# Designing a minibinder against a YbjN domain-containing protein

A tryptophan lies on a β-strand of the target, a YbjN domain-containing protein from Actinomycetota, offering a broad aromatic face to a partner. The surrounding site takes in more strands, charged loops and a helical patch. The binder has 73 residues. Every structure and binding outcome here is a computational prediction, not a measured result.

Target sequence: MADDTAAAHVPDDPYADDPPTTPEELGRIEALVDAWAARELADNPVVAAVERGDESGVRRWFVRVHGEEKDVSTIWLTLRQRTLHYETYVMPAPEENHARFYEHLLRRNIALTGVAFAIGIEDAVFLHGAIPARTVDEVALDRILGVVYATVEQCFRPALRIGYASRFA

Starting binder: MIIRAKKTESNPRVVSAMYFDEDDPDVYLFVDALKNPETGEYKPFTIKLNGITYDVEVEDDDEENELILTLKR

Predicted structure:
């Protein structure tokens, strides 16, 4: 998601002068994410699979999790030059109650930290966020997995009952 | 048991599927299947559907834009 704000009193982009993450530094972060993902697969009971992306020039991980409310979700992490992006597909576009459905999700966003609901491809609902690449460590990755997992678990069924209400009649 | 589910491809590796049972409104399934883009094969997984745990194997049906989920106890 591009975040470029242009207002009369908005300061310059606080990251404009930051040096890009070096290839050596990106390599170290990549190794850190690899190790973290392996530990989560081994030790975290909700983590069922981890796969690396194979797209040339893209540093990406897919983490499959099993939930109580949404059966199987995949969270993907993408390490870019300055950021680590994370994202999951929540559910398809609603079949009905579109305005109420999207309003519900927007109202939830204000209470979220580090993630937000968004409309993506095919008007489907995604949950996404990003942190600076240089802040990536095991604690940050644990928090990302935790907040994405918990947010999907808390929001999935209420949203489903709004956007797919006739299925539950 | 075989379920045909409408699919959405979020990226080359993640294919999402949605299924609602026609007869029982309490039976529905939302899953993300993890695809190997080089081989086209899906990583097997397990689900819980109507209280029963199944092993799931996944195949594409590109002509119908569906995933075929084969559920095995």

The tryptophan is target W76, and the binder loop ahead of strand 2 lies against it. Binder strand 3 pairs with the backbone of target V72, while binder M18, F20, Y28 and F30 meet the helical patch around target L160 and Y164. Each mutant is compared with the parent sequence, meaning the best design so far, and replaces it only by scoring above it.

## The loops facing the target's strands

Mutant 1 changes E to P at position 9 and K to R at position 35, and it scores above the starting binder. Binder E9 only grazes target I121, whereas P9 rests against target E122 and makes a backbone hydrogen bond to target Y89. Binder T8 also gains a hydrogen bond to that tyrosine. Proline may stiffen the loop while removing a negative charge near a glutamate. Position 35 has no lasting contact either way, though its share is not tested separately. Both substitutions are carried forward.

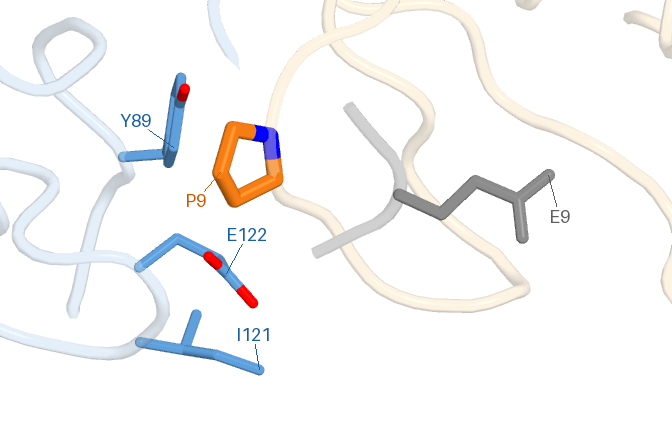
E to P at position 9 near target Y89, I121 and E122, with the old binder laid onto the new pose, the old side chain gray, the new one orange and target residues blue. The close-ups each come from a single predicted structure, whose polar contacts are dashed; only those that persist from model to model count as bonds in the text.

Mutant 2 combines P to G at position 9, R to Y at 13, V to T at 15 and K to Y at 43. The predicted effect is about neutral. Binder G9 loses the proline's hold on target Y89 and E122. Binder Y13 trades a salt bridge with target D54 for hydrogen bonds to it, and lies against target G53 and F62. Binder Y43 likewise replaces a salt bridge to target E51 with a hydrogen bond, while position 15 stays out of contact. Gains and losses may cancel, and the parent sequence stands.

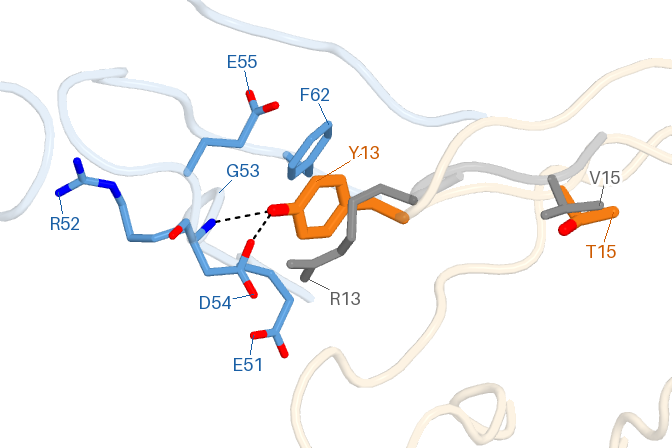
R to Y at position 13 and V to T at position 15, with target E51, G53, D54 and F62.

Mutant 3 repeats P to G at position 9 and R to Y at 13, adding M to K at 18 and K to F at 43. It scores about level with the parent sequence and is not kept. On strand 2, binder K18 gives up methionine's packing against target Y164 for a salt bridge with target E95, but the nearby positive charge of target R167 may offset this. Binder Y13 and F43 touch target F62 and E51 respectively, without the earlier salt bridges.

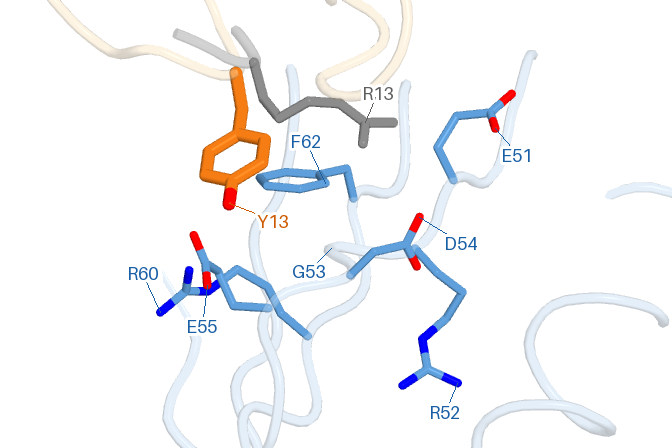
R to Y at position 13, with target D54, R60 and F62.

Mutant 4 carries V to T at position 15, L to I at 29, L to R at 34 and K to Y at 43. By the model, it is far more likely to bind. Binder R34 keeps leucine's contact with target F62 and adds a salt bridge to target E51, despite lying near target R64. Binder Y43 gives up lysine's bridge to that glutamate and settles against target E51 and R64. Binder I29 meets target D71 more fully than leucine does.

Arginine plausibly suits position 34 because its long stem can cover an aromatic ring while its tip pairs with an acid. The substitutions at 15 and 43 also appear in the neutral mutant 2, which points toward 34 or 29 without isolating either. All four enter the parent sequence.

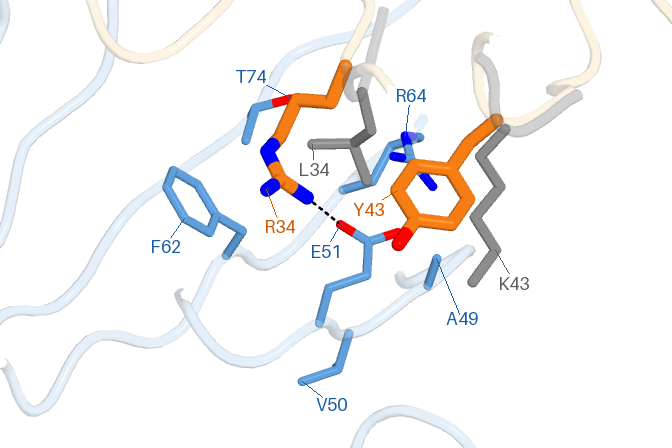
L to R at position 34 and K to Y at position 43, with target E51, F62 and R64.

## The helical patch and the binder's sheet

Mutant 5, with F to S at position 20 and Y to R at 28, scores far below the parent sequence. In the parent, binder F20 nestles among target L160, Y164, R167 and F168. Binder Y28 shares this patch and hydrogen-bonds to target E69 and R157. The model cannot place the mutant reliably, so any explanation rests on the parent's contacts: serine probably leaves a hydrophobic surface uncovered, and arginine would bring a like charge to target R157.

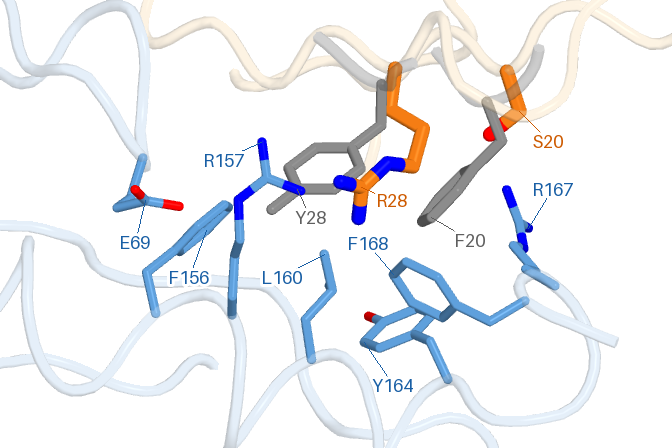
F to S at position 20 and Y to R at position 28, with target R157, L160, Y164 and F168.

For mutant 6, the substitutions are F to R at position 20, F to Y at 45 and K to M at 48. Their predicted effect is strongly negative, and no dependable complex emerges. Arginine would replace the ring beside target R167 with a repelling charge. On strand 4, methionine cannot keep binder K48's salt bridge to target E68, and tyrosine adds a polar group where binder F45 touches target V72. Any of these could contribute.

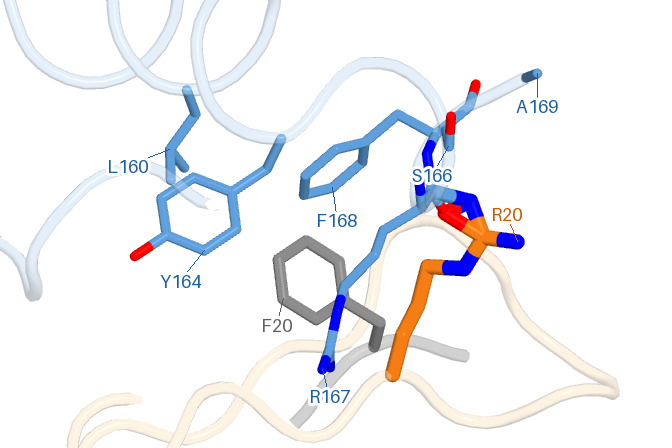
F to R at position 20, with target L160, Y164, R167 and F168.

Changing N to W at position 11 and M to F at 18 makes mutant 7 far less likely to bind, by the model. Binder N11 only brushes target Y89, I121 and F126 in the parent, and binder M18 leans on target Y164. The larger, stiffer rings may not fit, but the mutant's placement is too uncertain to show a clash.

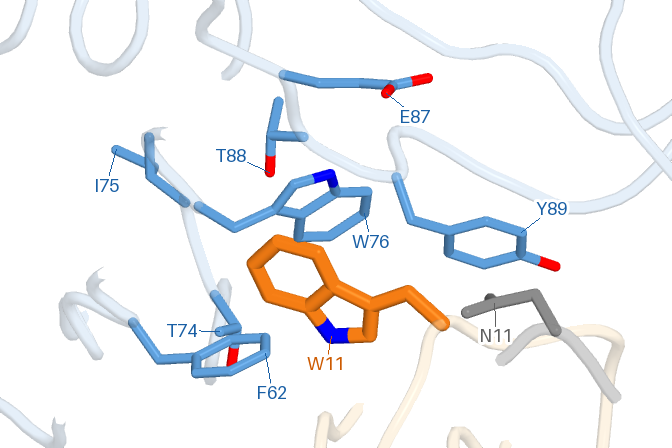
N to W at position 11, laid onto the parent's pose, with target T74, W76 and Y89.

Mutant 8 pairs F to P at position 20 with T to Y at 46 and scores far below the parent sequence, with no settled binding position. Proline removes the aromatic contact with the helical patch and, lacking a backbone NH, may disturb strand 2. Binder T46 hydrogen-bonds to target H66 through both backbone and side chain, an arrangement that the much longer tyrosine is unlikely to reproduce.

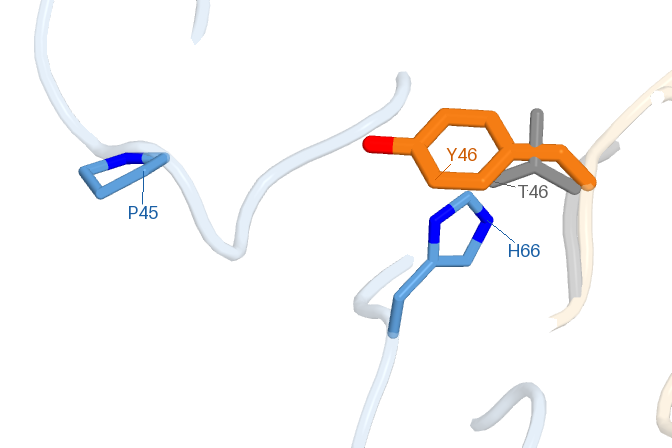
T to Y at position 46, laid onto the parent's pose, with target P45 and H66.

## The surface around target W76 and the paired strand

Mutant 9 changes N to T at position 11, P to K at 12 and R to M at 13, and the predicted effect is positive. Binder T11 sits against target W76 and F126, where asparagine makes only glancing contact with the target. Binder M13 keeps arginine's contacts with target F62 and W76 and also touches target D4 and R60. A flexible, uncharged side chain plausibly helps by covering the rings without repelling target R60. Binder K12 makes no lasting contact, while binder S10 gains one with target Y89. The three substitutions are carried forward together.

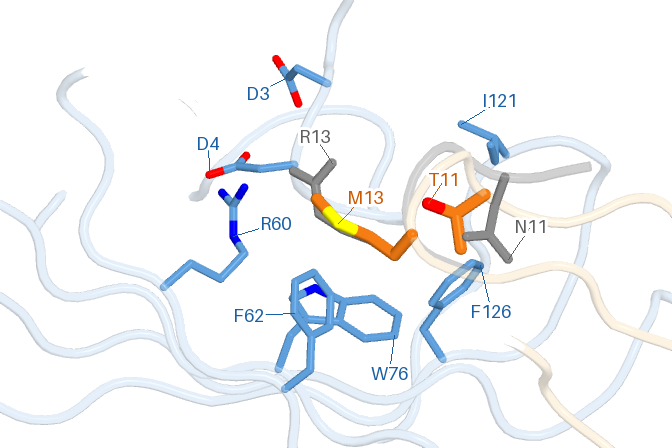
N to T at position 11 and R to M at position 13, with target R60, F62, W76 and F126.

Mutant 10 brings T to F at position 11, P to W at 25, F to V at 30 and Y to W at 43. It scores far below the parent sequence, and the model finds no convincing arrangement for it. In the parent, binder F30 pairs its backbone with target D71 and V72 while its ring reaches target F156 and L160, a reach that valine probably lacks. The other substitutions add bulk at existing contacts, including binder P25's with target F168, so crowding is also possible.

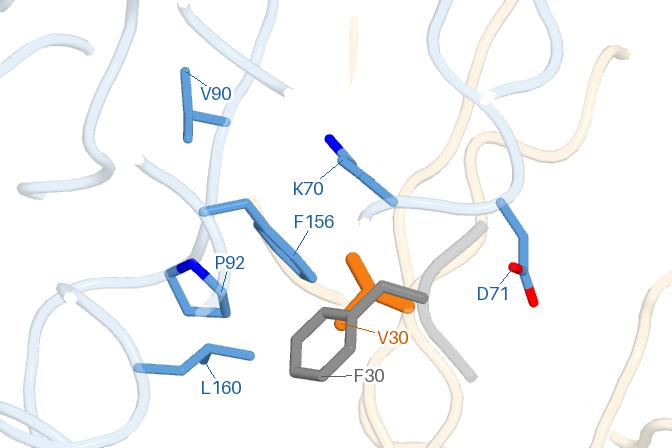
F to V at position 30, with target D71, P92, F156 and L160.

With M to R at position 13 and Y to L at 43, mutant 11 is far less likely to bind, by the model. Its geometry is unresolved. Arginine may restore the repulsion with target R60, and leucine removes the ring lying on target E51 and R64. Earlier parent sequences dock with binder R13, so its return alone does not readily explain so large a drop.

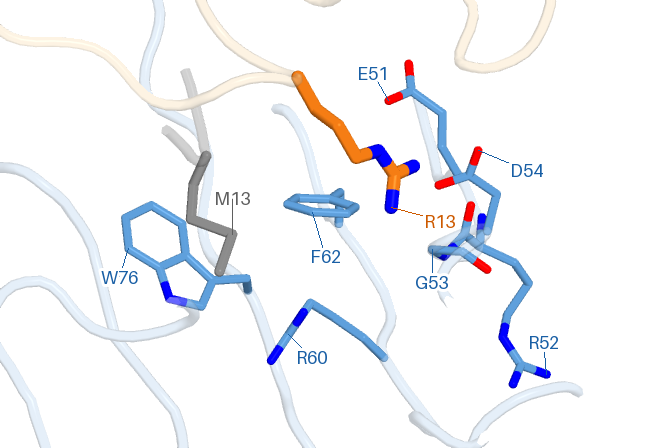
M to R at position 13, laid onto the parent's pose, with target D54, R60, F62 and W76.

Mutant 12 has P to L at position 9 and F to I at 30, with a strongly negative predicted effect. Binder L9 touches target A6, Y89, I121 and E122 but loses the backbone hydrogen bond to the tyrosine. Binder I30 still reaches target F156 and L160, yet its backbone bonds to target D71 and V72 disappear. Binder T11 also lets go of target F126. Hydrophobic contact apparently does not make up for lost backbone bonding, though neither substitution is tested alone.

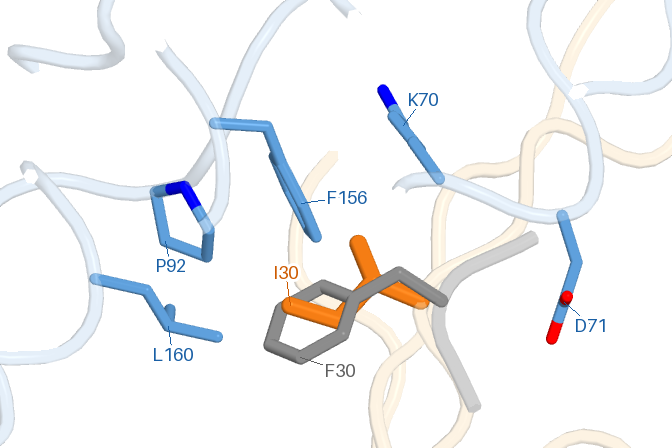
F to I at position 30, with target K70, D71, F156 and L160.

Mutant 13 changes T to K at position 8, T to N at 11 and Y to L at 43, and scores far below the parent sequence. Binder K8 stays against target P92 but lacks threonine's hydrogen bond to target Y89. Binder N11 keeps target F126 and loses target W76, and binder L43 hardly reaches target R64. New contacts elsewhere, including a backbone hydrogen bond from binder P44 to target R64, do not appear to compensate.

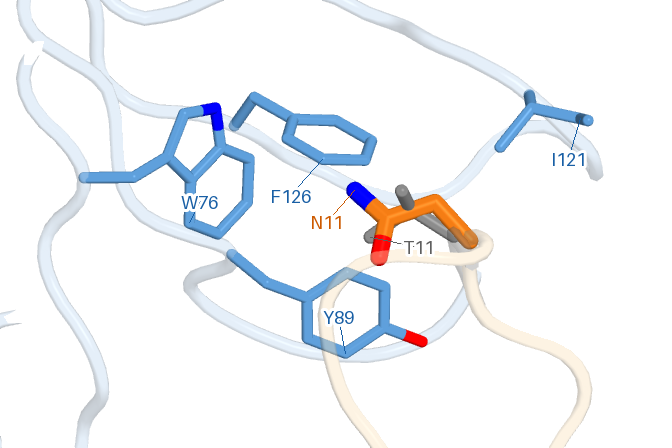
T to N at position 11, with target W76, Y89, I121 and F126.

## The central aromatic contacts and their rim

The predicted effect of mutant 14, with Y to F at position 28, D to E at 32 and F to A at 45, is strongly negative. No trustworthy complex is available to inspect. Phenylalanine lacks the hydroxyl that likely links binder Y28 to target E69 and R157. Glutamate keeps the charge of binder D32, but its extra length may misalign the salt bridge with target K70. Alanine would leave target V72 less covered.

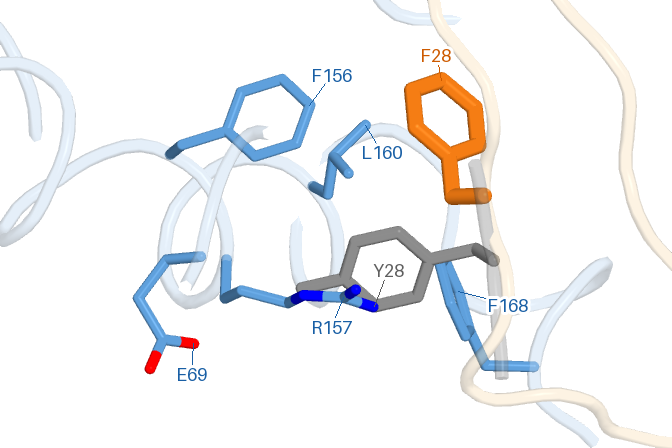
Y to F at position 28, with target E69, R157, L160 and F168.

Mutant 15 introduces M to Y at position 18 and K to Y at 48. The model rates it far less likely to bind and cannot dock it with confidence. A rigid ring replaces the pliable methionine against target Y164, and the charge that pairs with target E68 is gone. These changes echo mutants 7 and 6, again without separating the causes.

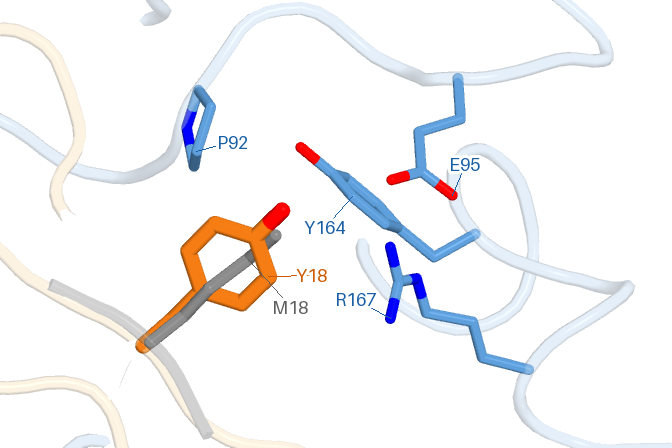
M to Y at position 18, with target P92, E95, Y164 and R167.

Mutant 16 combines P to F at position 9, M to Y at 13, Y to P at 28 and Y to K at 43. It scores far below the parent sequence, and its position on the target is uncertain. Proline at 28 is a reasonable suspect, since it removes a ring from the helical patch and may distort strand 3. Binder Y13 and K43 each occur in earlier designs that dock, while binder F9 puts an untested bulky group near target Y89 and E122.

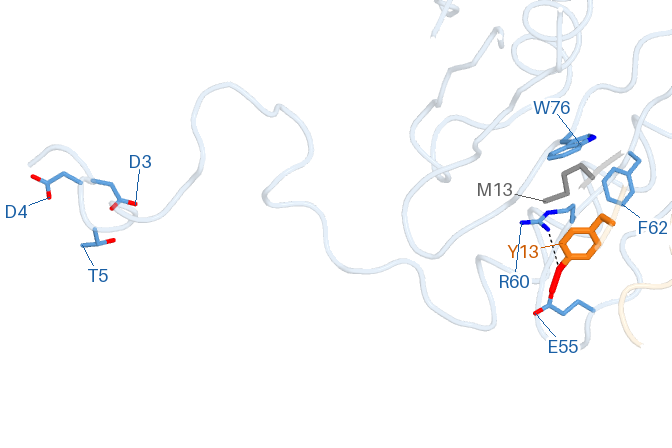
M to Y at position 13, with target D4, R60, F62 and W76.

Mutant 17 carries T to Y at position 8, S to F at 16, D to Y at 26 and V to M at 31. The predicted effect is strongly negative, leaving no reliable structure of the complex. Binder T8 and S16 are small residues against target Y89, where rings may lack room. Tyrosine at 26 cannot keep aspartate's salt bridges to target R157 and R161, and methionine at 31 may fit target V72 less neatly than valine.

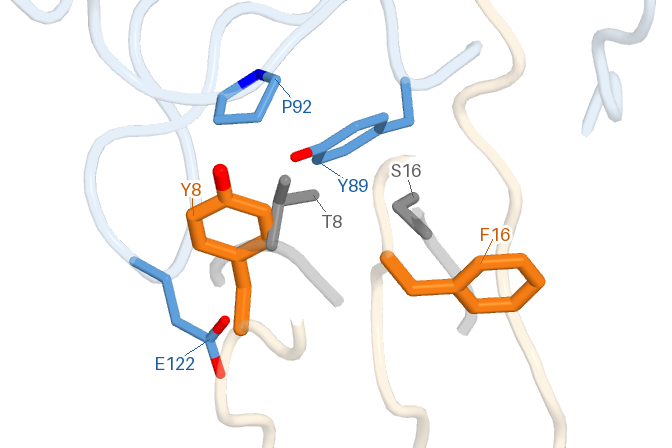
T to Y at position 8 and S to F at position 16, with target Y89, P92 and E122.

## The interface as a whole

The best design overall is mutant 9, which also inherits the substitutions of mutants 1 and 4. It scores far above the starting binder, and its interface is predicted with confidence.

Final binder: MIIRAKKTPSTKMVTSAMYFDEDDPDVYIFVDARRNPETGEYYPFTIKLNGITYDVEVEDDDEENELILTLKR

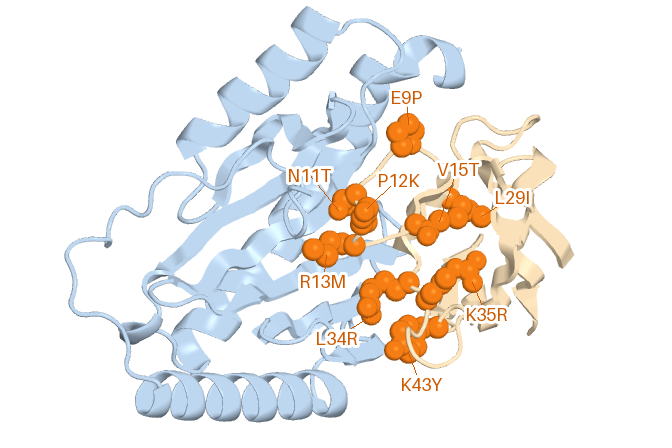
The final complex, with the target pale blue, the binder pale orange and side chains that differ from the start as orange spheres.

The predictions favor a binder that pairs strand 3 with the backbone of target D71 and V72 and covers the helical patch with the aromatic binder residues F20, Y28 and F30, flanked by a flexible M18. Around this core they favor complementary charges: binder D26 with target R157 and R161, binder D32 with target K70, binder R34 with target E51, and binder K48 with target E68. Over the target's strands, the preferred binder has compact T8, P9 and S16 beside target Y89, uncharged T11 and M13 on target W76, and Y43 against target E51 and R64.

Since every mutant carries several substitutions, these preferences are inferred from combinations. The predictions argue against replacing the core aromatics with small, charged or proline residues, giving up backbone pairing or the salt bridges at binder positions 26 and 48, placing leucine at 43, and adding large rings at 8, 11, 16 or 18.